# Binding a fungal lipocalin-family protein with a minibinder

The target is a lipocalin/cytosolic fatty-acid binding domain-containing protein from Eurotiales.

Target sequence: MASPPENTTPLGEWVDHIIYLTFFQPDDELSEQTIESSFSRDLKVRINGTALTYEDYKNAIAKNRAQYEFSVESNRELLASREPSEAPHSGGSVAHISTFTVKDKQTGVVKRESTVTLATVGSVDGKKLLLELTEVYRSA

Starting minibinder: DEKKKKQMEELEQLLREVEDALEKHPDGDDEERFILKFLKDLAKFAMAALKNGNGDYDDVQDLIDMIKQWLEEIKQQQQ

Co-folded model of the target and the binder:
Amino acid sequence: MASPPENTTPLGEWVDHIIYLTFFQPDDELSEQTIESSFSRDLKVRINGTALTYEDYKNAIAKNRAQYEFSVESNRELLASREPSEAPHSGGSVAHISTFTVKDKQTGVVKRESTVTLATVGSVDGKKLLLELTEVYRSA
Amino acid sequence: DEKKKKQMEELEQLLREVEDALEKHPDGDDEERFILKFLKDLAKFAMAALKNGNGDYDDVQDLIDMIKQWLEEIKQQQQ
């Protein structure tokens, strides 16, 4: 029987899980299914200042998975805002900081990157969806 | 509770420092300006969490420390 995590939030755990399924596990079909089931069609993405639509981001993810292998070196939840009990929607945000490596599958070149991400999650029809994602990454 | 008041003051000062850095980098270095705007959003997120009773002291301090580190790195890259 697994012990429940201490000092982790359900919101942060959910975000970590969908990020893992989307970017870091090897099954491309599972990644696409996760995007289709867990990302809002109205998703607002900004990465290093570049705005992306849901379709742009979905396509970029598939392209990057084809060209690169992503591995997590470290990942830490910086802060999660709990959903207030009075809110009609299960909105919330989580910030995390991570270091990961990007391996070019053709050349074998590996780059290390440090990222900070702010994710905003809402409830639509009783299901959690990623609504906004802002990410900044820099060379480590 | 006294610690959280000090964290709020620290965040307010940090927000002012990020805003000052934005004014000093008007040159259209879009990446650095975007990072600074993002640091501002993170500071505001932490302040809102503290105000609503949602922020654990250590978590908020981690975010403060990260913002300070990234702000300092941006300032050094400009030298």
């Amino acid at each position: 029987m697994a012990s429940p995590p201490e000092n982790t939030t359900p919101l942060g755990e959910w975000v970590d899980h969908i990020i893992y399924l989307t970017f870091f596990q090897p099954d491309d079909e599972l990644s696409e299914q996760t995007i289709e089931s867990s990302f809002s069609r109205d998703l607002k993405v900004r990465i290093n200042g570049t705005a992306l639509t849901y379709e742009d981001y979905k396509n970029a993810i598939a392209k990057n998975r084809a060209q690169y292998e992503f591995s997590v070196e470290s990942n830490r939840e910086l802060l999660a805002s709990r959903e207030p009990s009075e809110a009609p929607h299960s909105g919330g945000s989580v910030a995390h900081i991570s270091t990961f490596t990007v391996k070019d599958k053709q050349t074998g070149v590996v780059k290390r990157e440090s990222t900070v991400t702010l994710a905003t999650v809402g409830s639509v029809d009783g299901k959690k969806l990623l609504l906004e994602l802002t990410e900044v990454y820099r060379s480590a | 509770d006294e610690k959280k008041k000090k964290q709020m003051e620290e965040l307010e000062q940090l927000l002012r420092e990020v805003e000052d850095a934005l004014e000093k980098h008007p040159d259209g270095d879009d990446e650095e300006r975007f990072i600074l705007k993002f640091l501002k959003d993170l500071a505001k997120f932490a302040m809102a969490a503290l105000k609503n009773g949602n922020g654990d002291y250590d978590d908020v301090q981690d975010l403060i420390d990260m913002i300070k580190q990234w702000l300092e790195e941006i300032k050094q890259q400009q030298q």

Every structure here is a computed model, and whether a mutation strengthens, weakens or preserves binding is predicted, not measured.

## Helix 2 against the target's strands

Round 1 makes the mutation F38I in the starting design, our initial reference. F38, on helix 2 of the binder, lies against the target's strand residues V116, T117, L118, T134 and V136. Provided F38I is present, the binder's hold on the target is predicted to loosen drastically, and the reference stays as it is.

The model cannot place this variant reliably, so there are no new contacts to read. Isoleucine is hydrophobic too, but it is smaller than phenylalanine and branches next to the backbone. It probably cannot cover the surface that the flat ring spans.

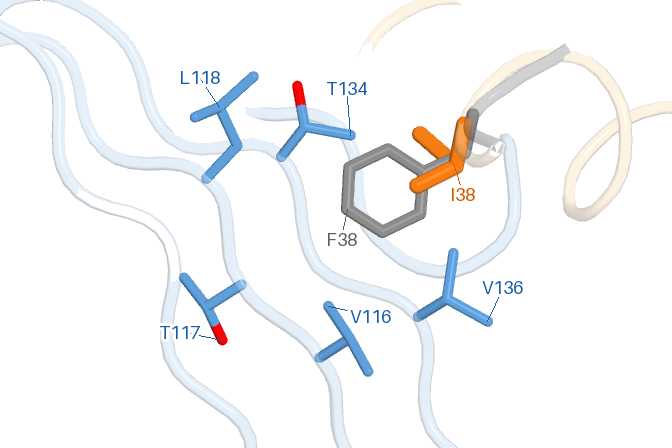
F38I, laid onto the earlier design's pose, beside target V116, T117, L118, T134 and V136, with the old side chain gray, the new one orange and target residues blue. Here and below, any dashes link polar atoms that lie close in one sampled model; the discussion ignores those that don't recur across predictions.

Round 2 tries F34W, one helical turn earlier. The binder's F34 touches target R46, N48, G49, T134 and V136. There is reason to expect that F34W makes binding neither stronger nor weaker, and it is not kept.

Tryptophan retains only the loop residues N48 and G49. Elsewhere, binder N52 meets target P84 and binder V60 meets target L79. These gains may offset the losses, or the phenylalanine's contacts may simply be worth little.

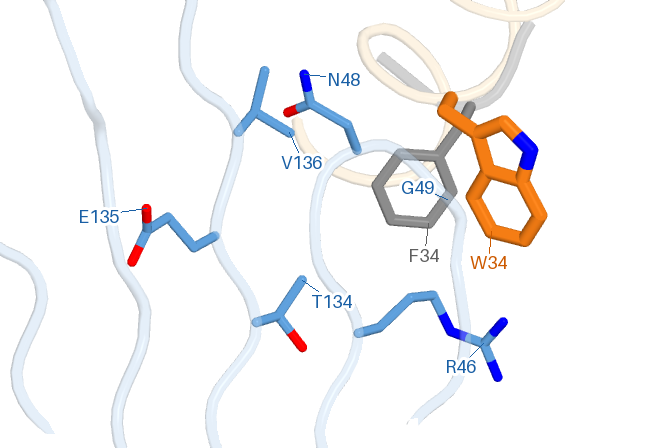
F34W with target R46, N48, G49, T134, E135 and V136.

## The loop between helices 2 and 3

Round 3 tests N54D in the binder's loop, where N54 hydrogen-bonds to the backbone of target R82. Looking at N54D, the predicted binding verdict is favorable, and this variant becomes the reference.

Aspartate keeps the backbone bond and also hydrogen-bonds to and rests against target S81, while binder V60 gains contact with target L79. Aspartate has almost the shape of asparagine, but its charged carboxylate is a stronger hydrogen-bond acceptor. That plausibly suits a site offering a serine and a neighboring arginine.

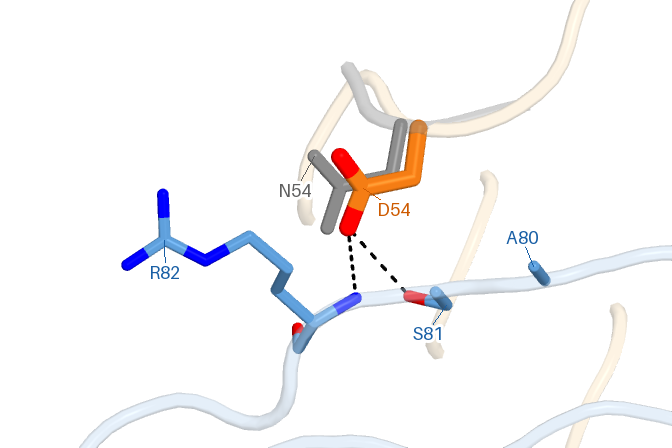
N54D with target A80, S81 and R82.

Round 4 moves next door with G55D. The binder's G55 only grazes target L79 and A80. Provided G55D is present, the hold on the target is expected to loosen, so glycine stays.

D55 merely brushes L79, and binder D54 and V60 lose their packing against target S81 and L79, respectively. Glycine allows backbone angles that other residues find costly, so replacing it may distort the loop. Repulsion from the adjacent D54 could also contribute. A residue that hardly meets the target can still position those that do.

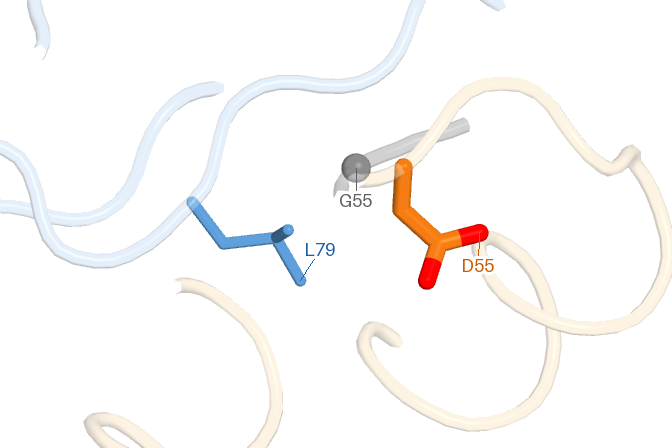
G55D with target L79.

## The faces and flanks of the two helices

Round 5 introduces M66V on helix 3 of the binder. In the current reference, M66 leans on target V116. There is reason to expect that M66V makes binding stronger. It joins N54D in the new reference.

Valine trades V116 for target L78 and I97, both hydrophobic strand residues. A compact side chain may fit beside them more neatly than a long methionine, and it has less flexibility to lose on binding.

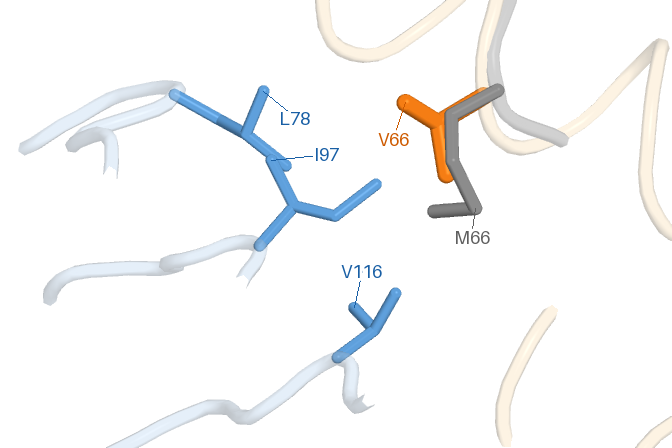
M66V with target L78, I97 and V116.

Round 6 reverses a charge on helix 2 with K37E. The binder's K37 has no lasting contact with the target. Looking at K37E, the computed verdict on binding is neutral, and the lysine remains.

Glutamate finds no steady partner either. The position probably faces solvent, where either charge is comfortable.

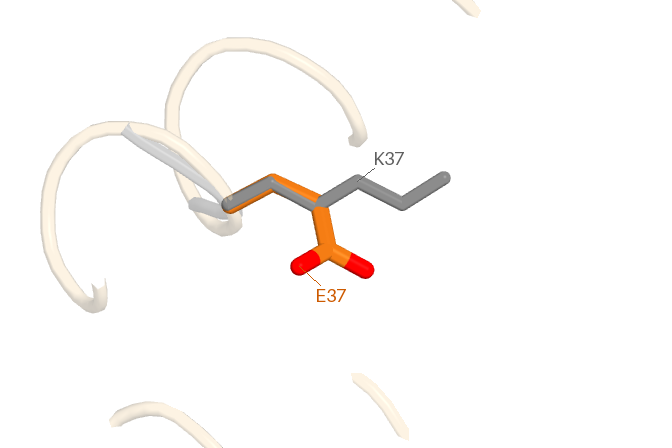
K37E, with no target residue near enough to be drawn.

Round 7 tries F34N, replacing the binder ring that touches target R46, N48, G49, T134 and V136. Provided F34N is present, the binder's grip is predicted to stay about the same. The reference keeps F34.

Asparagine sits against N48 and G49 and hydrogen-bonds to the backbone of N48, while binder W70 picks up target S114 and T115. A larger aromatic and a small polar residue are thus both tolerated at position 34. Both retain N48 and G49, suggesting that the phenylalanine's other contacts are dispensable or easily compensated.

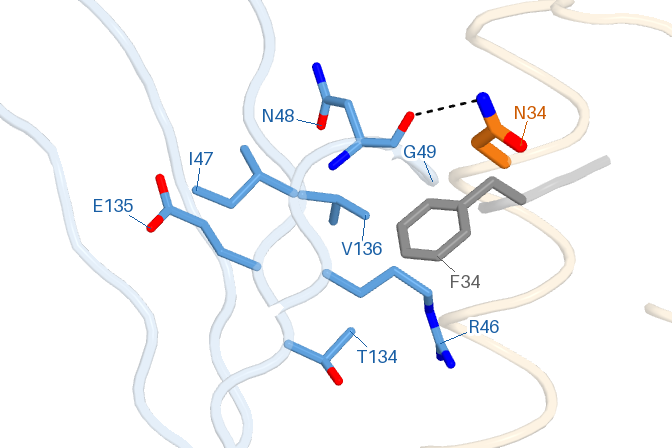
F34N with target R46, I47, N48, G49, T134, E135 and V136.

Round 8 tests D59K on helix 3, where the binder's D59 lies just within reach of target N7, L78 and L79. There is reason to expect that D59K leaves binding essentially unchanged, and it is not adopted.

Lysine forms a salt bridge with target E77, lies against N7 and hydrogen-bonds to its backbone. Binder W70 also gains target T115. Why no benefit? Exposed polar groups already interact well with water, and fixing a flexible lysine in place has a cost, so the exchange may be roughly even.

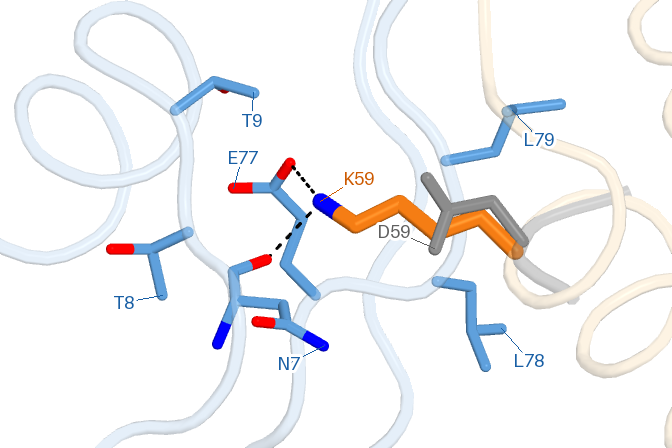
D59K with target N7, T8, T9, E77, L78 and L79.

Round 9 makes D62F, a turn further along helix 3. The binder's D62 forms a salt bridge with target R76. Looking at D62F, the predicted binding verdict is unfavorable, and the aspartate is retained.

The ring settles against R76 and L78, and binder W70 gains target T115. However, the salt bridge is gone and binder V66 no longer touches L78. The likely reading is that the new packing cannot repay the loss of a charge partner, and that the ring intrudes on the valine's place.

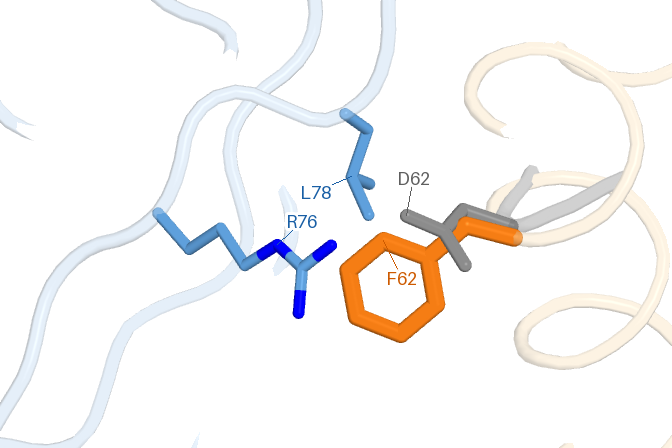
D62F with target R76 and L78.

Round 10 returns to helix 2 with F45K. The binder's F45 covers target L79, A80, S81, S93 and L118. Provided F45K is present, the hold on the target is predicted to weaken, so the reference is unchanged.

Lysine reaches only S93 and L118. Binder F38 loses target T117, and binder D54 loses its hydrogen bond and packing with S81. Binder D41, A46 and D59 gain target L118, L79 and L78, respectively, apparently without making up the difference. A thin, charged chain is probably a poor cover for this uncharged patch, and the ring may also help seat the loop.

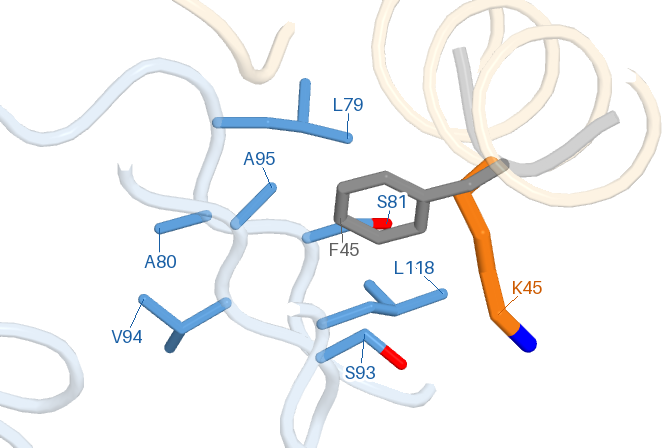
F45K with target L79, A80, S81, S93, V94, A95 and L118.

Round 11 tries F38V, at the binder ring that spans target V116, T117, L118, T134 and V136. There is reason to expect that F38V makes binding weaker, and F38 stays.

Valine touches T134 and V136 but gives up the strand from V116 to L118. Together with F38I, this suggests that a short, branched side chain cannot bridge both strands. The contacts do not explain why isoleucine fares so much more poorly, though the two were tested on different references.

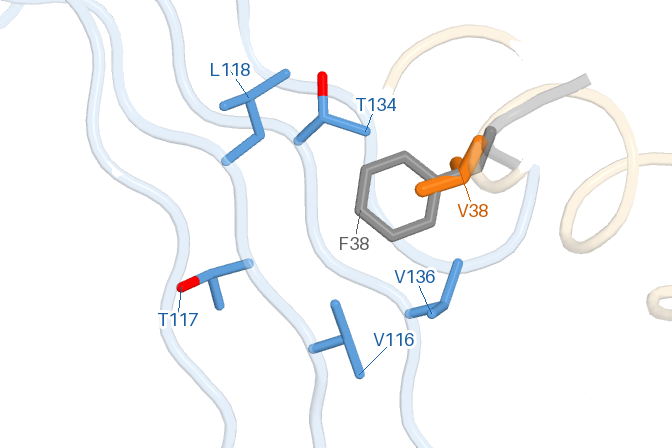
F38V with target V116, T117, L118, T134 and V136.

## Around the rim and across the sheet

Round 12 lengthens the binder's loop acid with D54E. In the current reference, D54 rests against target S81 and R82, hydrogen-bonds to S81 and the R82 backbone, and forms a salt bridge with R82. Looking at D54E, the computed binding verdict is unfavorable. Aspartate is kept.

Glutamate preserves the hydrogen bonds and packing but loses the salt bridge. Its extra methylene probably puts the charge in a less useful place. With asparagine lacking the charge and glutamate having extra length, the site appears to select for both properties.

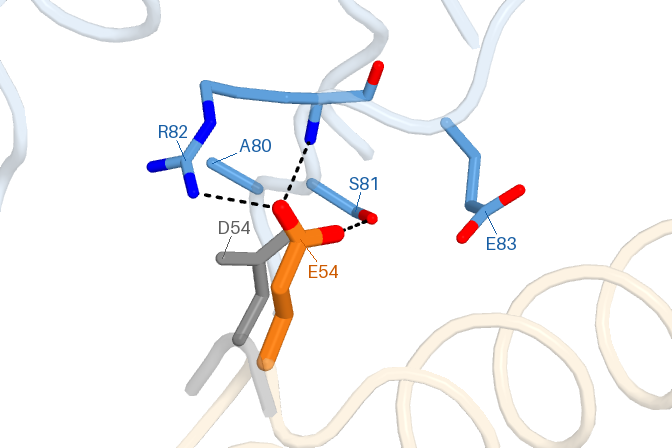
D54E with target A80, S81, R82 and E83.

Round 13 makes a similar extension, D59E, where the binder's aspartate skims target N7, L78 and L79. Provided D59E is present, the binder's hold is expected to remain much as it was, and the mutation is set aside.

Glutamate comes close to the like charge of target E77, with no evident penalty. Since a salt bridge to E77 brings no gain either, water probably screens charges at this edge.

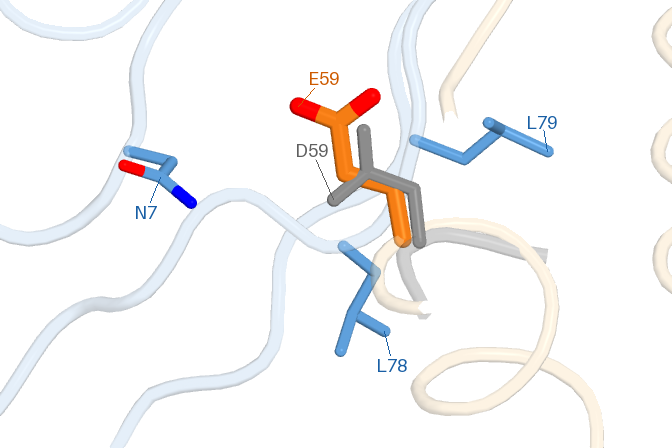
D59E with target N7, L78 and L79.

Round 14 tests E31L, early in helix 2. The binder's E31 makes only glancing contact with target N48. There is reason to expect that E31L makes binding stronger. The new reference carries it along with N54D and M66V.

Leucine now packs against N48. Although asparagine is polar, its side chain offers a surface to lean on, and leucine can do so without the cost of stripping water from a charge. That may account for the gain.

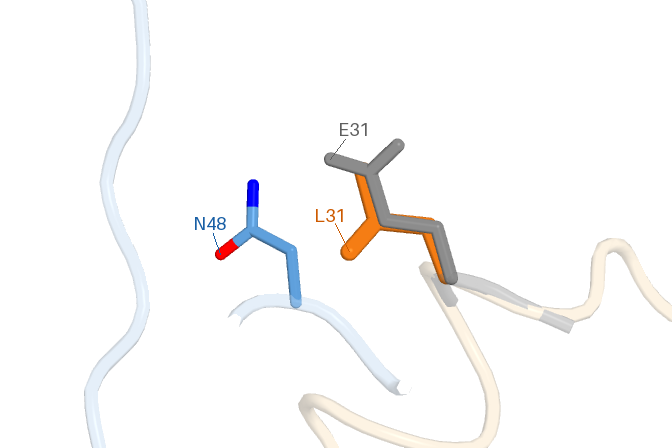
E31L with target N48.

Round 15 applies D59K to this updated reference, in which binder D59 only brushes target L78 and L79. Looking at D59K, the predicted binding verdict is neutral, so D59 remains.

Lysine again bonds to the backbone of target N7 and pairs with E77, and here it also lies against L78. The repeat supports the view that added contacts at this position count for little.

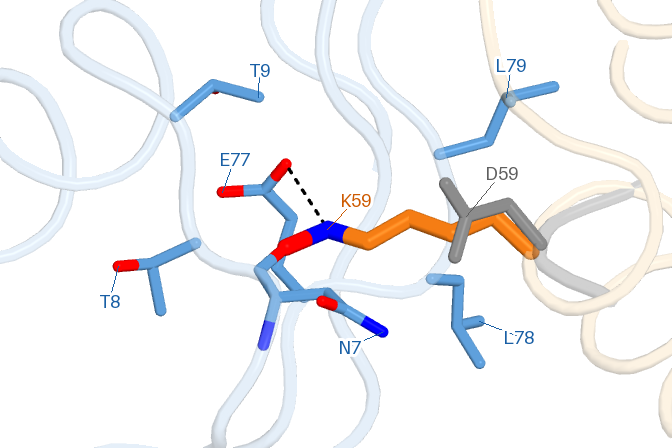
D59K in the design carrying L31, with target N7, T8, T9, E77, L78 and L79.

Round 16 applies F38V to the same reference, where binder F38 still covers target V116, T117, L118, T134 and V136. Provided F38V is present, the hold on the target is predicted to loosen, and phenylalanine is retained.

Valine once more reaches only T134 and V136. Binder F45, L63 and V66 gain target A95, L78 and I97, respectively, but this extra packing apparently cannot replace the ring.

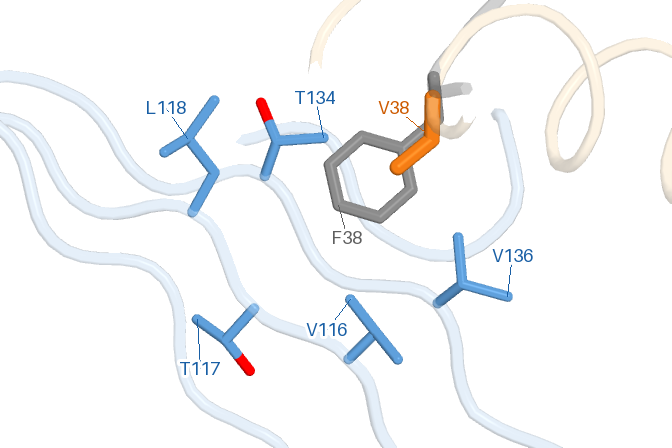
F38V in the design carrying L31, with target V116, T117, L118, T134 and V136.

## The whole interface

The best design is the reference from round 14, carrying E31L, N54D and M66V. It is predicted to bind far better than the starting design, and its interface is modelled with confidence.

Final minibinder: DEKKKKQMEELEQLLREVEDALEKHPDGDDLERFILKFLKDLAKFAMAALKNGDGDYDDVQDLIDVIKQWLEEIKQQQQ

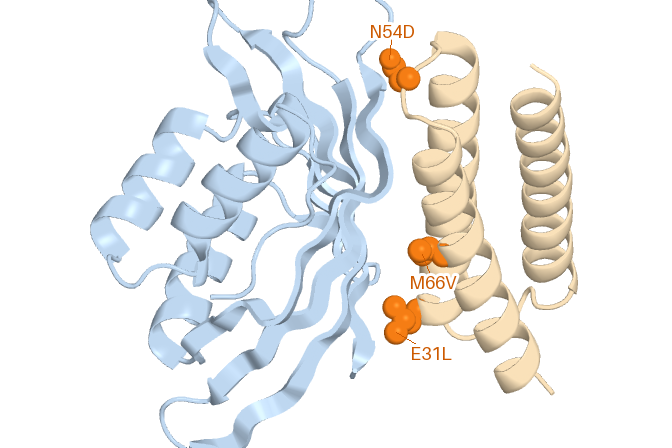
The whole final complex, with the target pale blue, the binder pale orange and the side chains that differ from the start as orange spheres.

## What the target wants

The predictions favor broad aromatic side chains over the target's strands: binder F38 across V116 to L118, T134 and V136, and binder F45 over L79 to S81, S93 and L118. Beside them, they favor a compact valine at binder position 66 against target L78, and a leucine at 31 against target N48.

Among polar contacts, they favor aspartate at binder position 54 for target S81 and R82, with glycine following it, and aspartate at 62 for target R76. Binder W70 packs against target V116, V136 and R138 in the final model, and binder D41 and E73 pair with target R46 and R138, but these positions are untested. Binder positions 34, 37 and 59 tolerate the replacements tried without benefiting.

The predictions argue against short, branched residues at binder position 38, lysine at 45, a longer acid at 54, aspartate at 55, and trading the salt bridge at 62 for an aromatic ring.